Reshaping a nanobody against an archaeal DsrE family protein

The target is a DsrE family protein from an Archaeoglobi archaeon, possibly a single domain of it. The site spans strands rich in charged side chains, nearby loops and parts of helices. The binder is a 121-residue nanobody, numbered sequentially rather than by an antibody scheme.

Target sequence: MEKKKTLTILLCRGPYASEYADIGVGIAKKAMEKGYDVRMFLYMDGVWVQHARQSPKVFPNVGKELEEAIKLGADVRACERCSSARGINEEDIIEGGKITSLYDFVQMLKESDRVLPILG

Starting nanobody: QVQLQESGGGLVQAGGSLRLSCTYSGQVDGNQFFGWFRQAPGKERETVATINYKYDNIQYADAVKGRFTISRDNAKDTVYLEMNSLKPEDTAVYYCASQYGRGSYYSEANWGQGTQVTVSS

Here is the predicted structure of the unmutated complex.
Amino acid sequence: MEKKKTLTILLCRGPYASEYADIGVGIAKKAMEKGYDVRMFLYMDGVWVQHARQSPKVFPNVGKELEEAIKLGADVRACERCSSARGINEEDIIEGGKITSLYDFVQMLKESDRVLPILG
Amino acid sequence: QVQLQESGGGLVQAGGSLRLSCTYSGQVDGNQFFGWFRQAPGKERETVATINYKYDNIQYADAVKGRFTISRDNAKDTVYLEMNSLKPEDTAVYYCASQYGRGSYYSEANWGQGTQVTVSS
């Protein structure tokens, strides 16, 4: 029985200014359907993707799509320095998201079989 | 942080049943997954079943589907593995583990000490 592979997605672009965040979350959900275990690291403007109070009127809600990925088992974490610089703290993020250090991201990379950077 | 203790292992004849329990302590949230794993002599540790602490997100290894059932009782801080129709190839040390997210159990996972299950022919 083959072990599941781990895909780590580095997402650096925020929601609603481009489709990169939507694409990143969509790939995460699809990869899990195809048998990957998925980790996401939210960096730079990507830290907004896990903000709890997203309420777009004309866009699909990428925060809710991310919540769905977390319920499927995705390990989603955001850079602490990037989050703090934007005023985003633990009370501001969706349930199941996390704020962590860049050092944890290095460990995530070491444990990955595949890495997908979405830099924009 | 999360500490885990397995119990319920033992010797059983083929075709028999056992129920394993994993009692945990420490803080858990909706991101936490619990898993049962097993390791037979000379083989690598393998995933048996996983369950999310909060949501109904359960997966089984193909070898145990239809025979094993993972469940949780959050009021008792316990995860169970009900093993039915046991076969000699199910003989192994069974481990309970937990971590954030579902995965191959990364370096931050917490592990119990294991409980022996032996299935005689």

At the outset, the nanobody's CDR1 and CDR2 loops sit by target K71 to G73, E95 and G96, while CDR3 reaches across to target R39, R77 and E111. Every structure and outcome here is computed, and none is measured. Each mutant is built from the best design so far, called the reference, and compared with it. Swaps are always in the nanobody.

1. What happens in CDR1 with N to R at position 31 and F to Y at position 33? Result: The mutant is expected to be a much weaker binder. In the reference, N31 rests against target G96 and F33 against target G73. Glycines let neighbors approach closely, so added bulk may fit poorly, but the mutant cannot be placed reliably and neither swap can be singled out.

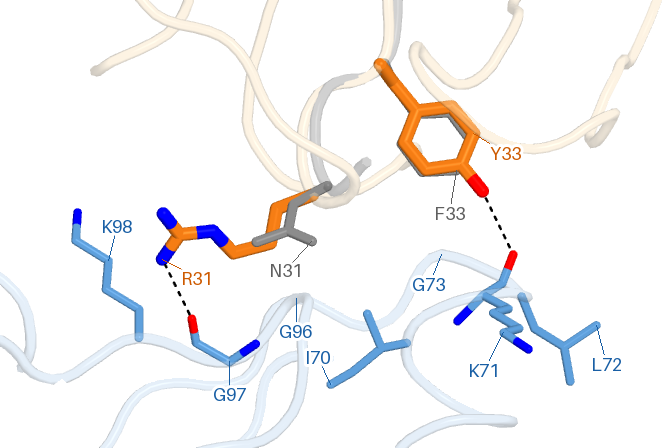
The swaps at 31 and 33 near target G73 and G96, with old side chains gray, new ones orange and target residues blue. These views use one predicted model apiece and draw its polar contacts as dashes; a bond that most other predictions lack is treated as absent in the text.

2. How does CDR3 respond to Y to R at position 100 and R to G at position 102? Result: The pair is computed to be favorable, and this mutant becomes the reference. Y100 lies against target D75, R77, G96 and K98, hydrogen bonding to the backbone of V76 and G96. R100 bonds to the backbone of target G96 and G97 and still leans on K98, despite the like charges of R77 and K98. G102 keeps the backbone hydrogen bond to target G73 while removing a positive charge near target K4, which may help, though the swaps are not separated. Elsewhere, binder G30, T47 and S104 gain contacts with target E95, M1 and D37 respectively, and binder Q59 loses its bond to target K4.

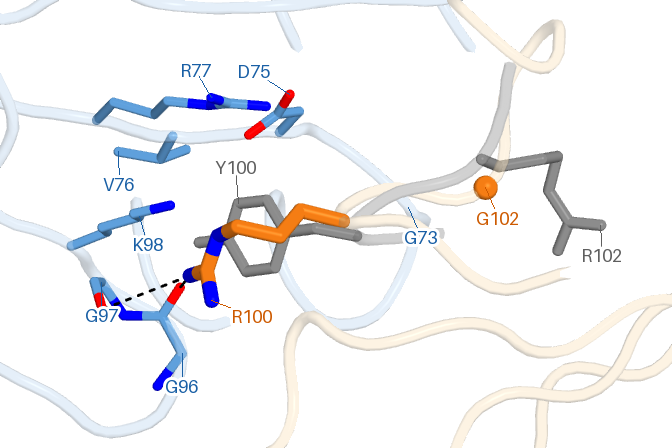
The swaps at 100 and 102 with target G73, D75, R77, G96, G97 and K98.

3. What about K to N at position 54, in CDR2? Result: The predicted effect is strongly negative. K54 lies against target E95, with which it forms a salt bridge in the starting design. The mutant's binding mode is uncertain, but a short, neutral asparagine plausibly lacks the reach and charge that suit this glutamate.

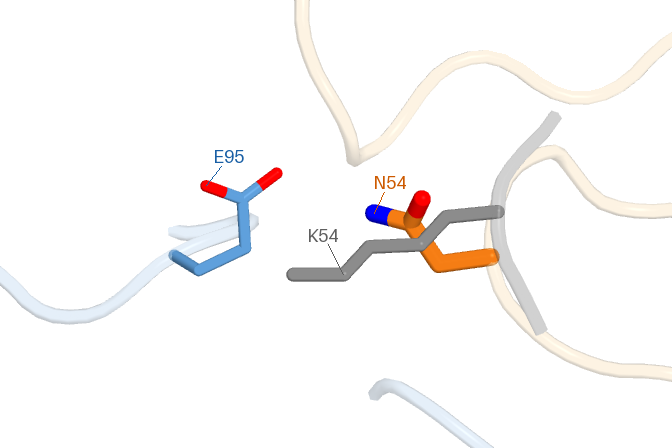
K to N at position 54, beside target E95.

4. What does S to R at position 104, in CDR3, do? Result: It is predicted to be advantageous, and the reference now carries it too. S104 hydrogen bonds to target D37 through both side chain and backbone. R104 keeps the backbone bond, adds a salt bridge with target D113, and hydrogen bonds to target T6 and the backbone of E111. Arginine's long, positive side chain seems well matched to this acidic patch. Binder N31 also gains a bond to the backbone of target G96.

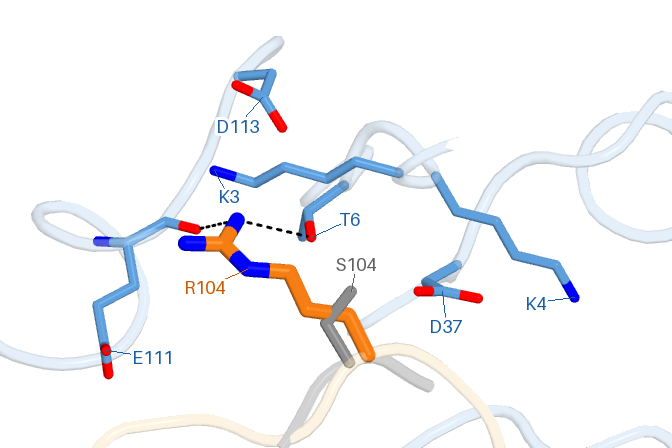
S to R at position 104, with target T6, D37, E111 and D113.

5. How do N to D at position 31 and Y to R at position 55 fare? Result: They are computed to be highly unfavorable, with no dependable pose. N31 touches target I70 and hydrogen bonds to the backbone of A74 and G96, while Y55 rests on target K71. Aspartate lacks asparagine's hydrogen bond donor, and arginine would bring positive charge to a lysine. Either could be responsible.

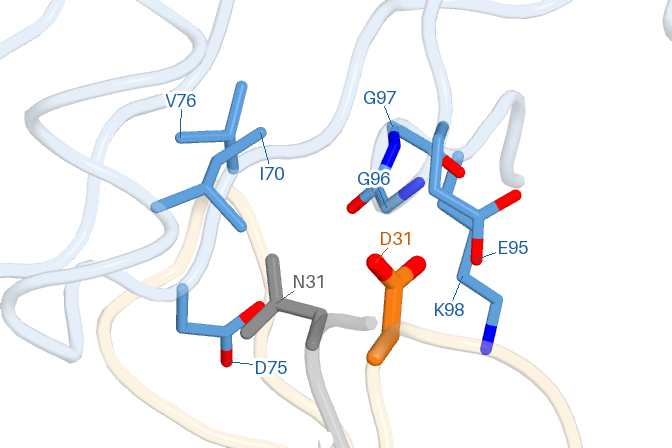
N to D at position 31, near target I70, E95 and G96.

6. What follows from G to L at position 101 and Y to N at position 106? Result: A far weaker binder is expected. In CDR3, G101 only grazes target G73 to D75, whereas Y106 lies against target T6, R39 and E111 and hydrogen bonds to T6. Leucine may crowd the first spot and asparagine underfill the second, but the mutant's placement is too uncertain to tell.

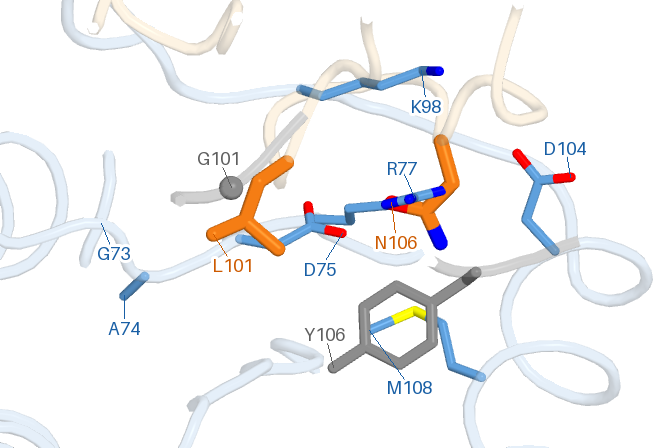
The swaps at 101 and 106, with target G73, A74, D75 and R77.

7. And Y to L at position 106? Result: This swap is predicted to be very damaging. L106 makes no lasting contact with the target, and its neighbor Y105 takes over against target R39 and E111. Binder S107 loses its bonds to target E111, and binder T47 leaves target M1. Greasiness alone seems no substitute for tyrosine's flat ring and hydroxyl.

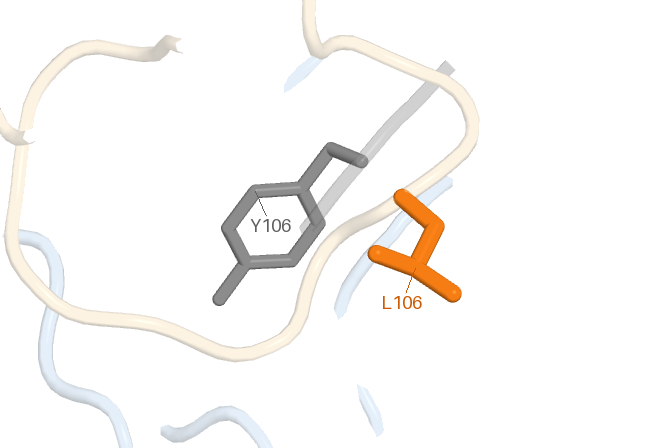
Close-up of Y to L at position 106.

8. What comes of G to N at position 103 and S to F at position 107? Result: The predicted effect is sharply negative, and the complex is poorly defined. G103 just brushes target D37, and S107 hydrogen bonds to target E111 through backbone and side chain. Phenylalanine cannot make that side-chain bond, and asparagine may restrict the bend of CDR3, but their shares are unknown.

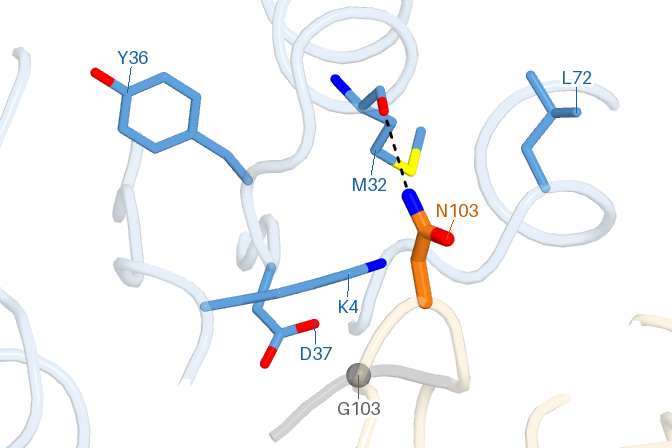
G to N at position 103, near target K4 and D37.

9. How does R to D at position 100 play out? Result: It is computed to be strongly unfavorable. In the current reference, R100 forms a salt bridge with target D75, bonds to the backbone of G96 and leans on K98. Target R77 and K98 might seem to invite an acid, yet no convincing pose emerges. Aspartate may repel D75 and be too short for the contacts that tyrosine or arginine makes.

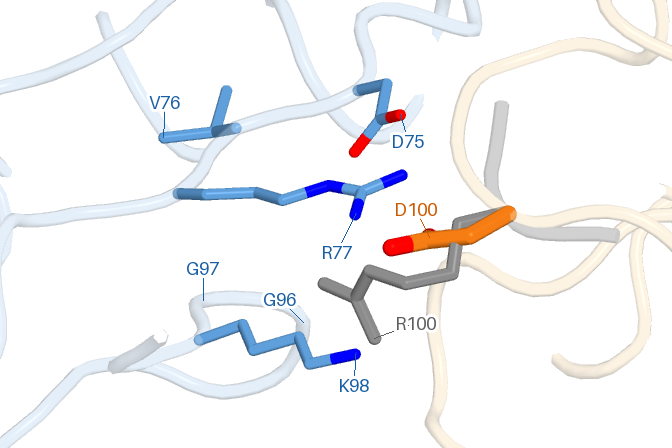
R to D at position 100, with target D75, R77, G96 and K98.

10. What does D to S at position 29, in CDR1, bring? Result: The mutant is expected to be a much weaker binder, and its position on the target is unresolved. D29 sits near the like charge of target E95, so removing the acid looks helpful on paper. The contacts do not explain this outcome.

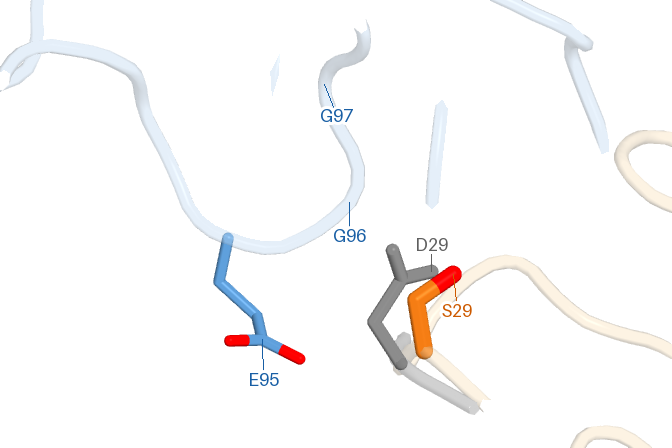
D to S at position 29, near target E95 and G96.

11. What about S to D at position 107? Result: The swap is predicted to be severely damaging. The backbone hydrogen bond to target E111 survives, but the serine hydroxyl's bond gives way to one acid facing another, a likely source of repulsion. Binder T47 also loses touch with target M1.

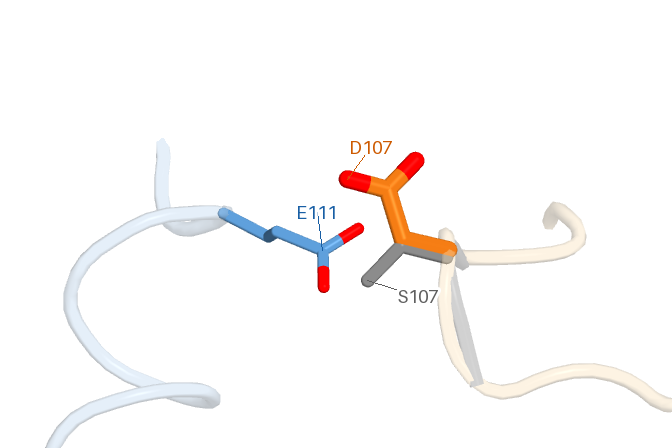
S to D at position 107, beside target E111.

12. How do D to F at position 29 and N to D at position 57 compare with the reference? Result: They are computed to be far less favorable, leaving no trustworthy pose. D29 lies near target E95, and N57, in CDR2, hydrogen bonds to the backbone of target K71 and L72. Aspartate cannot donate to backbone carbonyls as asparagine can. However, serine at 29 is already costly alone, so the phenylalanine may matter too.

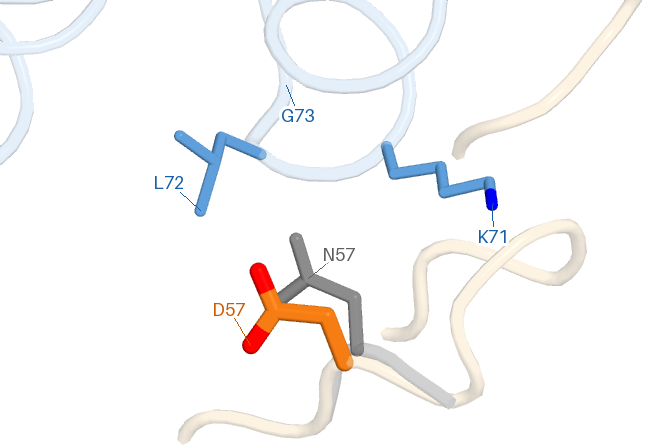
N to D at position 57, with target K71, L72 and G73.

13. What happens with G to P at position 102 and G to D at position 103? Result: The predicted effect is heavily negative. G102 shares a backbone hydrogen bond with target G73, and G103 skims target D37. Proline stiffens the loop and has no backbone NH, while aspartate brings an acid toward D37. With no settled pose, both explanations remain guesses.

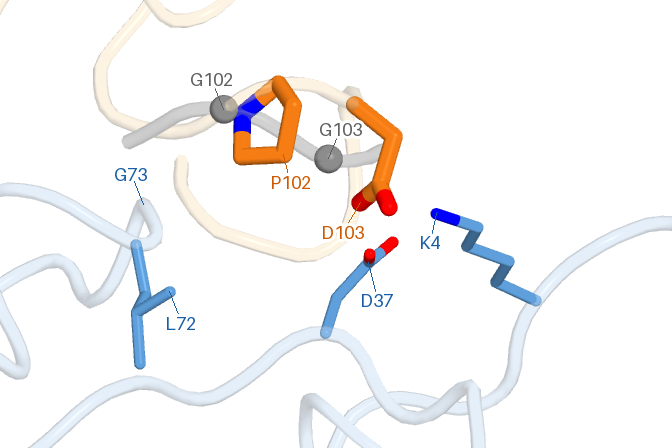
The swaps at 102 and 103, with target K4, D37 and G73.

14. What of Y to E at position 55 and E to I at position 108? Result: A much weaker binder is expected, with no clear docking arrangement. Y55 lies on target K71, and E108, in CDR3, forms salt bridges with target R39 and R77 despite nearby D75. Glutamate might pair with K71 but gives up the ring, and isoleucine cannot make salt bridges. Neither swap is tested alone.

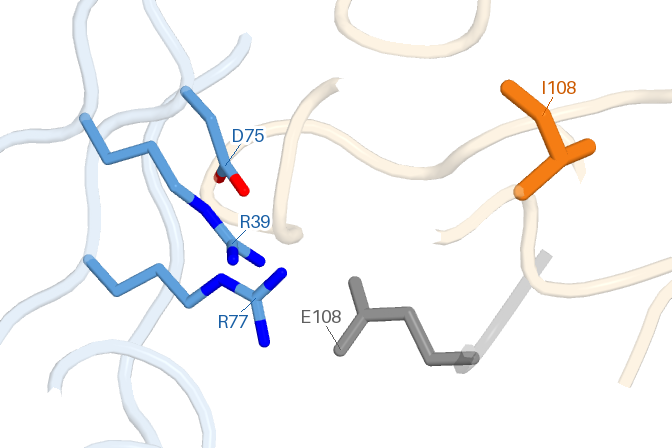
E to I at position 108, with target R39, D75 and R77.

15. What does Y to N at position 106 do by itself? Result: It is predicted to be highly damaging, and the mutant cannot be docked with any certainty. This swap alone could therefore account for mutant 6. Since both polar asparagine and greasy leucine fall short, tyrosine's broad contact with target T6, R39 and E111 probably matters.

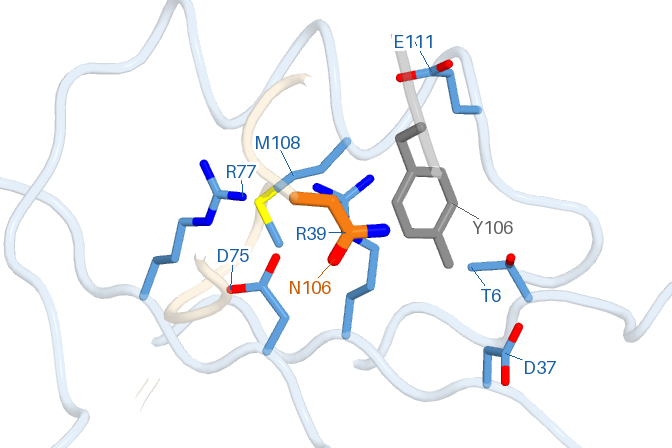
Y to N at position 106, with target T6, R39 and E111.

16. How does G to R at position 103 fare? Result: It is computed to be very unfavorable. G103 has only a glancing contact with target D37, and although arginine could pair with that acid, no reliable complex appears. Every mutant that replaces this glycine does poorly, suggesting that the loop needs its flexibility or small size.

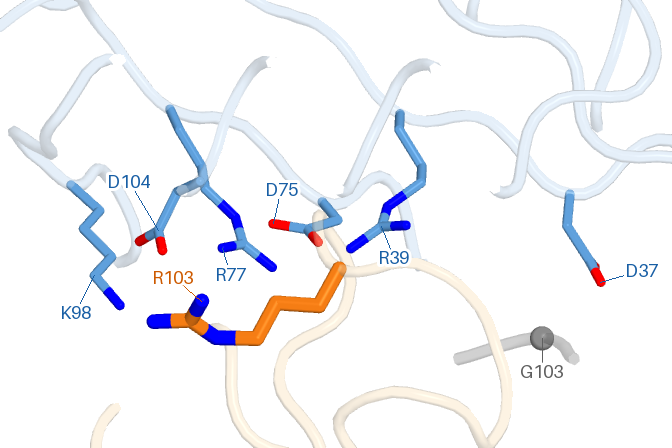
G to R at position 103, with target D37, R39 and D75.

17. And G to H at position 101? Result: The predicted effect is strongly negative, with the pose in doubt. G101 passes lightly over target G73, A74 and D75. There may be no room for a ring here, or for the leucine of mutant 6.

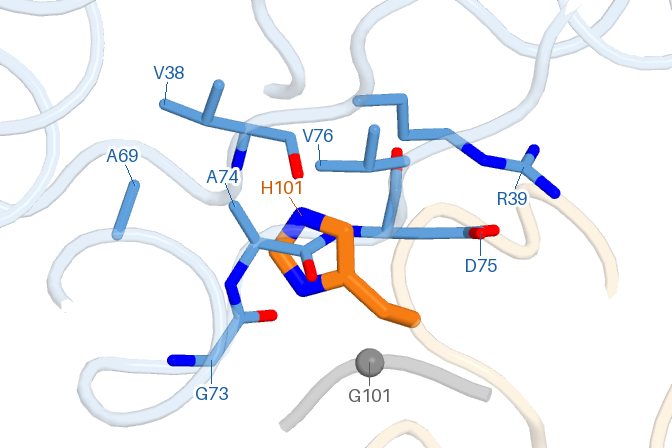
G to H at position 101, with target G73, A74 and D75.

The best design overall is mutant 4, which carries Y to R at position 100, R to G at position 102 and S to R at position 104. It is expected to be a much stronger binder than the start, and its interface is modelled with confidence.

Final nanobody: QVQLQESGGGLVQAGGSLRLSCTYSGQVDGNQFFGWFRQAPGKERETVATINYKYDNIQYADAVKGRFTISRDNAKDTVYLEMNSLKPEDTAVYYCASQRGGGRYYSEANWGQGTQVTVSS

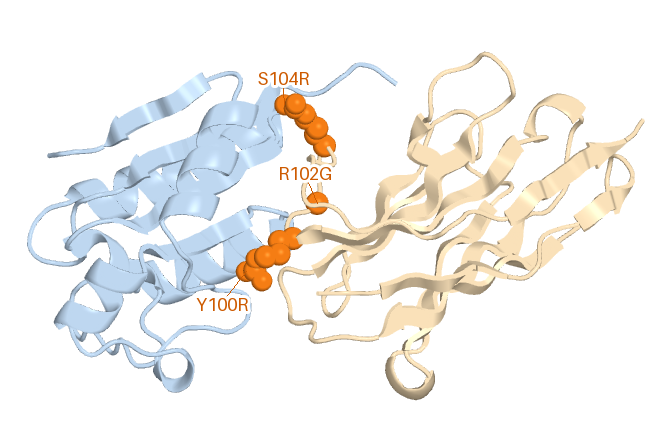
The final complex, with the target pale blue, the nanobody pale orange and side chains that differ from the start as orange spheres.

So what does this target want? The predictions favor a CDR3 that matches its alternating charges: R104 reaching target D113, R100 by target D75, and E108 facing target R39 and R77. They favor tyrosine at 106, against target T6, R39 and E111, and a serine hydroxyl at 107 for target E111. Glycines at 101 to 103 appear to let the loop lie close and bond to the backbone of target G73.

In the other loops, the predictions favor K54 beside target E95 and, for unclear reasons, D29. Binder N31 and N57 bond to target backbone, while F33 and Y55 cover target G73 and K71. The support for those residues, and for R100, G102 and E108, rests wholly or partly on paired swaps. The changes to avoid are acids at 100 or 107, bulk at 101 or 103, and smaller side chains at 54 or 106.